User: The target is human MGME1, a mitochondrial genome maintenance exonuclease. Its site combines a helical face with a nearby loop and short helix.

Target sequence: VPQNWFPIFNPERSDKPNASDPSVPLKIPLQRNVIPSVTRVLQQTMTKQQVFLLERWKQRMILELGEDGFKEYTSNVFLQGKRFHEALESILSPQETLKERDENLLKSGYIESVQHILKDVSGVRALESAVQHETLNYIGLLDCVAEYQGKLCVIDWKTSEKPKPFIQSTFDNPLQVVAYMGAMNHDTNYSFQVQCGLIVVAYKDGSPAHPHFMDAELCSQYWTKWLLRLEEYTEKKKNQ

Starting minibinder: SPERLEEIIRKLEEAVKLFEEGKIEEAYDILWEVLEELMELIEETGDPELYEILLRVFDALDLIDEGRPEEAIRILEEAIRRLEELIE

Backbone model:
């Protein structure tokens, strides 16, 4: 049980977006500060199993590709992920701020992979938007807040070269989602709250993406685990 | 240490039963617990057989993700037998 428990939901907020809000999704800019990001906290508190898997994967890839080949491979994977998120932001933005459609950006297998999910996404309220939890002192940049099959969700898009058919296959992704959710629900830049989450894992070959829906009960369970990771991070920094 | 190996065996047996019943997510959670316990034992003992068993449990999780549960179950049953030999 976390020593510094804090609720994920805000009882003083509506769980419905303001009907008078403009149709343009919120995009709160990320401000640099000294408090940790969600991804930093998770990276610094990986379990022994996660560290083992990562190191074994690195060693296998370096053996196969060489150190320079591995660096090139990881740079390319990072670029593909960045392009995927850029394409999704463009697709989901009602205004298309650049006015241009980059056909190469839309031709990725990852975009093909998520098409059946995108058909169920509507009512986009935020895209690539900063969140901050002022009490627990962490920040993040959420991918998307929108309705999925009628439920308002914090949506996190992921690329993967391996199948992730179960939420357990996604390691820390559920913690990332609930950390963003909890921050948004208590962030003064937002006037509403969200109680559900969605992780969408997309595949390079265009295979149908796996959605992992998280209802409020499941989000509360992962929120407790997130709080424990945040406490672990804080304790590590005190001892450094 | 025999008591901890026996507990790991019981968890693996429960996971196999859950996989056979189609309760994949519950079994998956148990396997993560097994991996944690195996890693603690490996750190304490340095036993290379435990390390090989750890690798097989990871292989089983990969097979579950790939939609090949019958192969995963056989690997887990092998891991159980190998653990039982360490107790004897």
């Amino acid at each position: 049980v976390p020593q510094n428990w804090f609720p994920i939901f805000n009882p003083e907020r509506s769980d419905k977006p303001n009907a008078s809000d403009p149709s343009v999704p919120l995009k709160i800019p990320l401000q640099r500060n000294v408090i940790p990001s969600v991804t930093r906290v998770l990276q610094q508190t990986m379990t022994k199993q996660q560290v083992f898997l990562l190191e074994r994967w690195k060693q296998r890839m370096i053996l196969e590709l060489g150190e320079d080949g591995f660096k090139e491979y990881t740079s390319n994977v990072f670029l593909q992920g960045k392009r995927f998120h850029e394409a999704l932001e463009s697709i989901l933005s009602p205004q298309e701020t650049l006015k241009e459609r980059d056909e190469n950006l839309l031709k990725s297998g990852y975009i093909e992979s998520v098409q059946h999910i995108l058909k169920d996404v509507s009512g986009v309220r935020a895209l690539e938007s900063a969140v901050q939890h002022e009490t627990l002192n962490y920040i993040g940049l959420l991918d998307c807040v929108a309705e999925y099959q009628g439920k308002l969700c914090v949506i996190d898009w992921k690329t993967s070269e391996k199948p992730k058919p179960f939420i357990q296959s996604t390691f820390d992704n559920p913690l990332q989602v609930v950390a963003y959710m909890g921050a948004m629900n208590h962030d003064t830049n937002y006037s509403f709250q969200v109680q559900c989450g969605l992780i969408v894992v997309a595949y390079k070959d265009g295979s149908p993406a796996h959605p992992h829906f998280m209802d409020a009960e499941l989000c509360s369970q992962y929120w407790t685990k997130w709080l424990l990771r945040l406490e672990e991070y804080t304790e590590k920094k005190k001892n450094q | 240490s025999p008591e901890r190996l026996e507990e790991i065996i019981r968890k693996l047996e429960e996971a196999v039963k859950l996989f056979e019943e189609g309760k994949i997510e519950e079994a998956y959670d148990i396997l993560w617990e097994v991996l944690e316990e195996l890693m603690e034992l490996i750190e304490e003992t340095g036993d290379p057989e435990l390390y090989e068993i750890l690798l097989r449990v990871f292989d089983a999780l990969d097979l579950i993700d790939e939609g090949r549960p019958e192969e995963a179950i056989r690997i887990l049953e092998e891991a159980i037998r190998r653990l039982e030999e360490l107790i004897e």

How do they meet?

Expert: The binder's second and third helices cover two target patches, one around Gln49, Phe52 and Leu53, the other around Phe166, Gln168 and Ser169. All structures and outcomes here are computed, not measured.

User: I'll name swaps on the binder and their contacts on the target. What about tyrosine 28 to lysine with methionine 39 to isoleucine, both in helix 2? Tyr28 touches Phe166 and Gln168 and hydrogen-bonds to Ser169; Met39 meets Lys48, Gln49 and Phe52.

Expert: Predicted binding is far weaker, with no reliable placement. A charge beside Phe166 may be unfavorable, though neither swap is isolated.

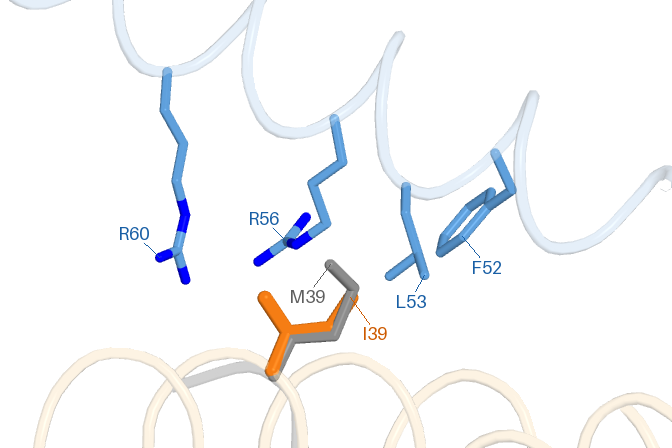
Methionine 39 to isoleucine near target Phe52, Leu53 and Arg56, with the old binder overlaid on the new pose (old side chain gray, new orange, target blue). Only one of the repeated predictions is pictured each time, with dashes for its possible hydrogen bonds; the description keeps to bonds found in a majority of the models.

User: And glutamate 36 to asparagine? Glu36 rests against Gln49.

Expert: Computed binding is essentially unchanged. Asn36 adds a hydrogen bond to Gln49, but losses elsewhere, including bonds to target Ser169, may offset it.

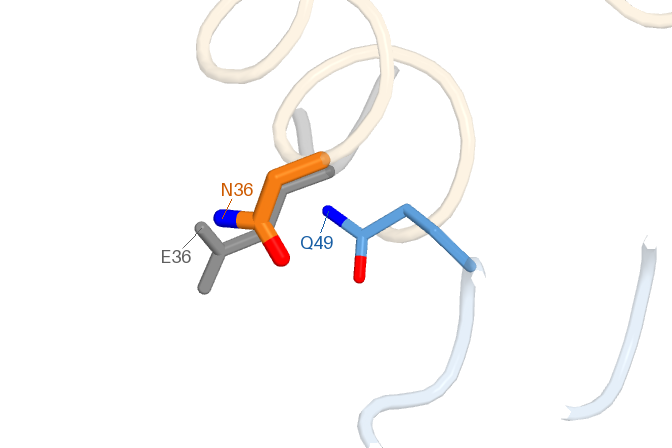
Glutamate 36 to asparagine beside target Gln49.

User: Tyrosine 28 to leucine, with aspartate 59 to glutamate? Tyr28 contacts Phe166, Gln168 and Ser169; Asp59, in helix 3, has no steady partner.

Expert: This variant outperforms the start in silico and becomes the working design. Leu28 keeps Phe166 and Gln168, while Glu59 stays unengaged. Nonpolar packing at 28 may matter more than tyrosine's hydrogen bond, though the swaps come together.

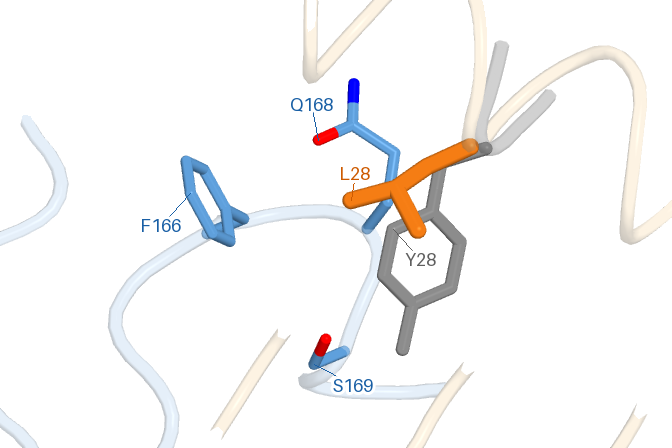
Tyrosine 28 to leucine with target Phe166, Gln168 and Ser169.

User: What of glutamate 25 to tyrosine, leucine 28 to isoleucine and methionine 39 to leucine? Glu25 touches Gln168, Leu28 touches Phe166 and Gln168, and Met39 now meets Lys48 and Phe52.

Expert: Computed binding goes down. Tyr25 adds Phe166 and Ile167, Ile28 keeps its partners, and Leu39 adds Gln49. Binder Glu43 stops packing against Lys48, but the contacts don't clearly explain the decline.

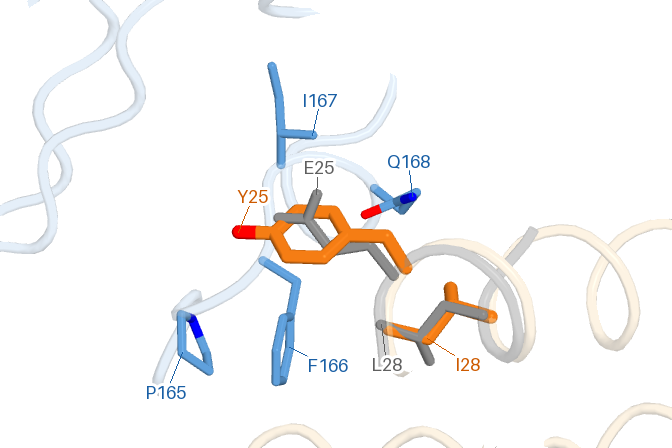
Glutamate 25 to tyrosine and leucine 28 to isoleucine near target Phe166, Ile167 and Gln168.

User: Consider glutamate 36 to alanine, methionine 39 to leucine, phenylalanine 58 to methionine, glutamate 59 to aspartate and glutamate 66 to tyrosine. Glu36 touches Gln49; Met39, Lys48 and Phe52; Phe58, Phe52 and Leu53. Glu59 is unengaged, and Glu66 grazes Pro163.

Expert: Predicted binding is slightly stronger, making this the working design. Ala36 keeps Gln49, Leu39 adds it, Met58 adds Arg56, and Tyr66 settles against Pro163. Lost packing from binder Glu43 and Leu55 may limit the gain.

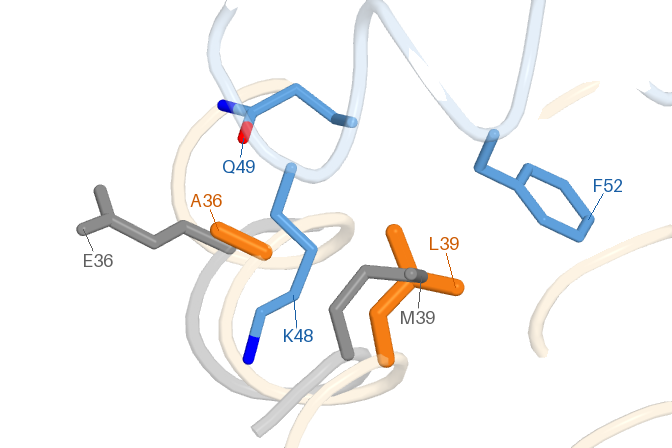
Methionine 39 to leucine and glutamate 36 to alanine with target Lys48, Gln49 and Phe52.

User: Alanine 36 to glutamate, leucine 39 to isoleucine and glutamate 52 to leucine? Ala36 meets Gln49, Leu39 meets Lys48, Gln49 and Phe52, and binder Glu52 lacks a steady contact.

Expert: It performs about the same in silico and isn't kept. Glu36 only brushes Gln49, Ile39 loses Lys48, and Leu52 stays unengaged. New contacts from binder Leu35 and Tyr51 perhaps compensate.

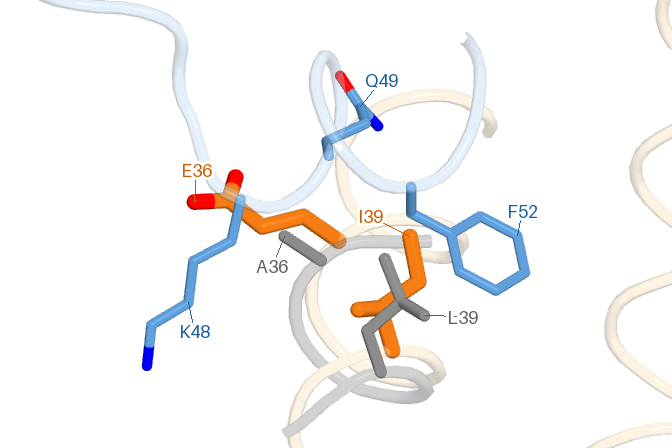
Leucine 39 to isoleucine and alanine 36 to glutamate with target Lys48, Gln49 and Phe52.

User: Suppose alanine 36 to glutamate accompanies aspartate 65 to glutamate? Ala36 touches Gln49; Asp65 lies against Pro165 and hydrogen-bonds to Ser169.

Expert: That is a poorer predicted binder. Glu65 keeps the Ser169 bond but leaves Pro165, and Glu36 grazes Gln49. Since the previous variant tolerates Glu36, the longer side chain at 65 is the likelier cause.

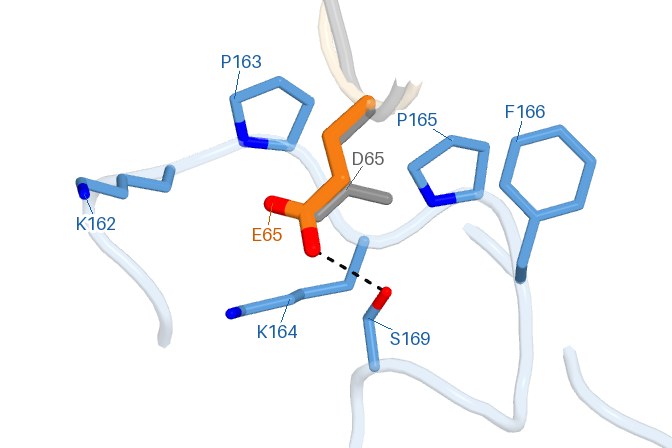
Aspartate 65 to glutamate near target Pro165 and Ser169.

User: And alanine 36 to glutamate with leucine 54 to methionine? The old residues touch Gln49 and Phe52, respectively.

Expert: Predicted binding holds level, so the working design stays. Glu36 skims Gln49 and Met54 still meets Phe52, suggesting some freedom in nonpolar shape there.

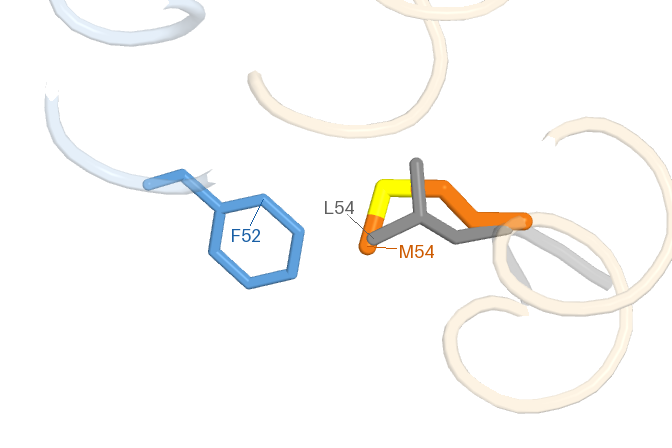
Leucine 54 to methionine beside target Phe52.

User: How about glutamate 25 to serine with alanine 36 to glutamate? Glu25 contacts Gln168, and Ala36 contacts Gln49.

Expert: Computed binding hardly moves, and neither swap is kept. Ser25 hydrogen-bonds to Gln168, possibly making up for lost packing, while Glu36 scarcely reaches Gln49.

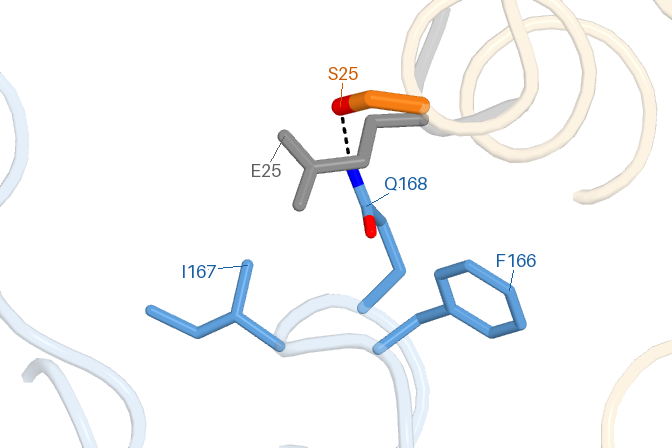
Glutamate 25 to serine near target Phe166, Ile167 and Gln168.

User: Take leucine 35 to methionine, alanine 36 to glutamate, methionine 58 to isoleucine and leucine 61 to methionine. Leu35 grazes Gln49, Ala36 rests on it, Met58 touches Phe52, Leu53 and Arg56, and Leu61 has no steady partner.

Expert: Predicted binding is far stronger, and this becomes the working design. Met35 lies against Gln49 and Leu53, Glu36 meets Gln49, Ile58 keeps Phe52 and Leu53, and Met61 stays unengaged. Binder Trp32 gains a hydrogen bond to Gln168's backbone. A closer fit around Leu53 may help, but no swap can take sole credit.

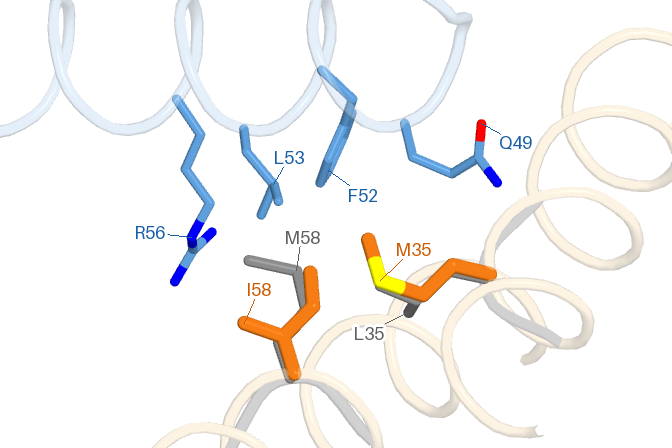
Methionine 58 to isoleucine and leucine 35 to methionine with target Gln49, Phe52, Leu53 and Arg56.

User: What about tryptophan 32 to methionine, glutamate 36 to leucine, tyrosine 51 to tryptophan, isoleucine 58 to leucine and aspartate 65 to leucine? Trp32 spans Gln49, Leu53, Gln168 and Phe171. Glu36 touches Gln49; Tyr51, Phe52; Ile58, Phe52 and Leu53; Asp65, Pro165 and Ser169.

Expert: The variant underperforms badly in silico, with no dependable binding arrangement. Removing Trp32's bridge between patches and Asp65's hydrogen bond plausibly contributes, though the other swaps may too.

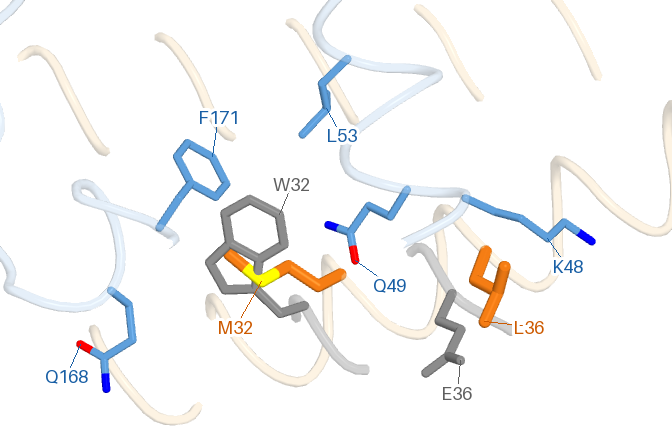
Tryptophan 32 to methionine and glutamate 36 to leucine near target Gln49, Leu53, Gln168 and Phe171.

User: And glutamate 25 to tryptophan, aspartate 29 to methionine, glutamate 36 to serine, glutamate 43 to tryptophan and aspartate 62 to tyrosine? Glu25 touches Phe166 and Gln168, Asp29 hydrogen-bonds to Gln168, Glu36 meets Gln49, Glu43 salt-bridges Lys48, and Asp62 brushes Lys162.

Expert: Computed binding goes down sharply, and the binder's position becomes uncertain. Trading acidic partners for mostly bulky groups may disrupt polar contacts and crowd the interface.

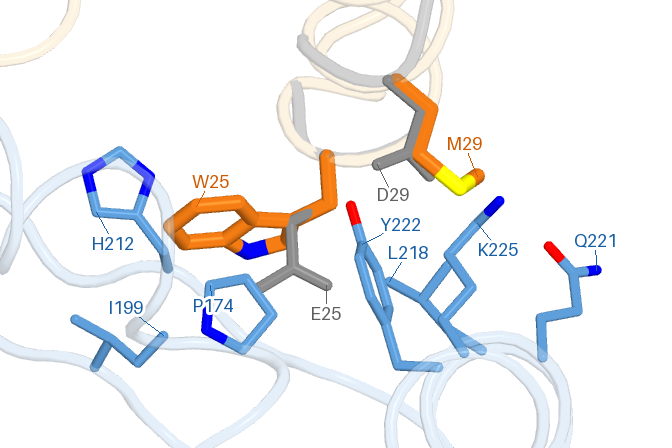
Glutamate 25 to tryptophan and aspartate 29 to methionine near target Leu218, Gln221 and Tyr222, with the old binder overlaid on the new pose.

User: Consider leucines 39, 54 and 55 each to isoleucine, methionine 61 to tryptophan and tyrosine 66 to glutamate. Leu39 touches Lys48, Gln49 and Phe52; Leu54, Phe52; Leu55, Arg56; Tyr66, Pro163. Met61 lacks a steady contact.

Expert: The combination is predicted to boost binding and becomes the working design. The isoleucines keep those partners, while Glu66 only grazes Pro163. Trp61 meets Gln168 and hydrogen-bonds to Ser169. Its large ring plausibly fills unused space, though its effect isn't isolated.

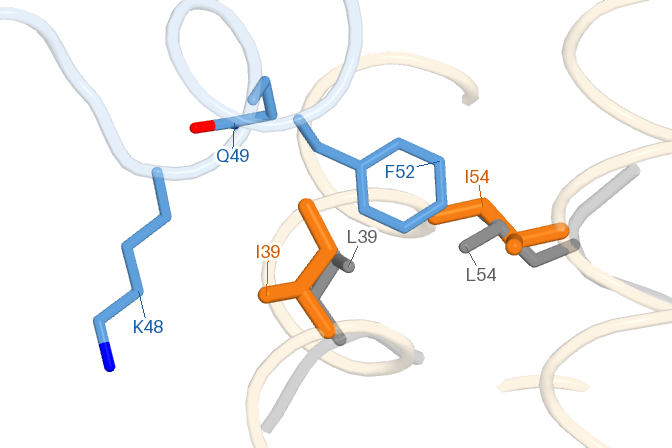
Leucines 39 and 54 to isoleucine with target Lys48, Gln49 and Phe52.

User: Tyrosine 51 to leucine with isoleucine 64 to valine? Tyr51 lies against Phe52, and Ile64 against Phe166.

Expert: Predicted binding is weaker. Both contacts persist, but the smaller side chains may cover these rings less fully.

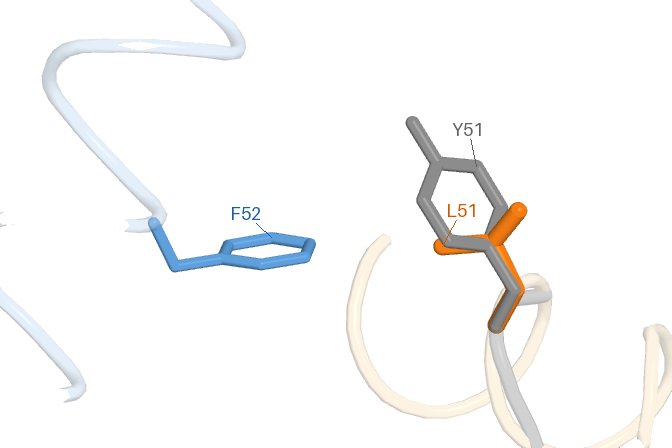
Tyrosine 51 to leucine beside target Phe52.

User: And isoleucine 55 to glutamate with glutamate 66 to serine? Ile55 touches Arg56, and Glu66 skims Pro163.

Expert: This is a much poorer predicted binder, without a trustworthy pose. Although glutamate could pair with arginine, position 55 may need nonpolar packing instead. The swap at 66 could also contribute.

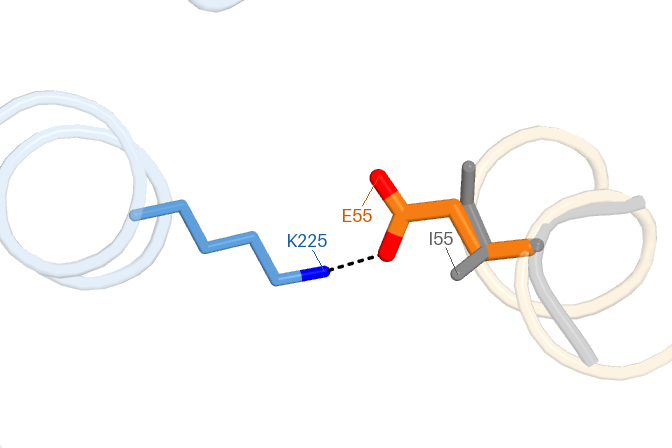
Isoleucine 55 to glutamate near target Lys225, with the old binder overlaid on the new pose.

User: Which design is best overall?

Expert: The working design carrying Trp61, whose interface is confidently modelled and whose predicted binding is far stronger than the start's. It also retains Leu28, Met35 and isoleucines at 39, 54, 55 and 58.

Final sequence: SPERLEEIIRKLEEAVKLFEEGKIEEALDILWEVMEELIELIEETGDPELYEIIIRVIDAWDLIDEGRPEEAIRILEEAIRRLEELIE

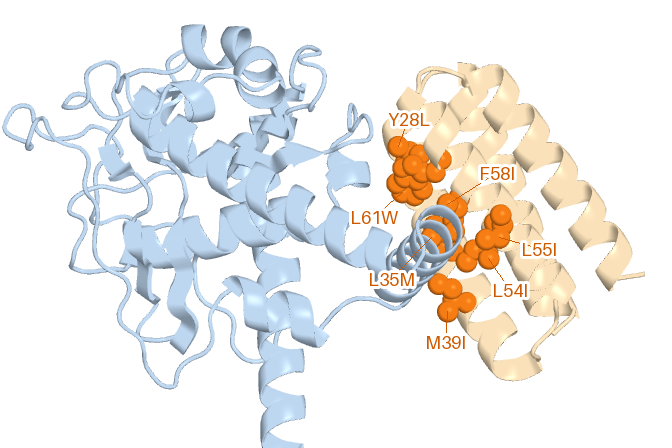
The final complex, target pale blue and binder pale orange, with side chains that differ from the start as orange spheres.

User: What does this target want from a binder?

Expert: The predictions favor nonpolar coverage of target Phe52, Leu53 and Arg56 by binder Met35, Tyr51 and the isoleucines, with Trp32 between the patches. Target Phe166 suits binder Ile24, Leu28 and Ile64. Polar partners complete the interface: binder Asp29 for Gln168, Trp61 and the short Asp65 for Ser169, and Glu43 for Lys48. Binder position 36 is comparatively permissive.

Though the evidence comes from combined swaps, the predictions favor avoiding charge at binder positions 28 and 55, smaller side chains at 51 and 64, a longer one at 65, loss of Trp32, and wholesale replacement of the acidic contacts.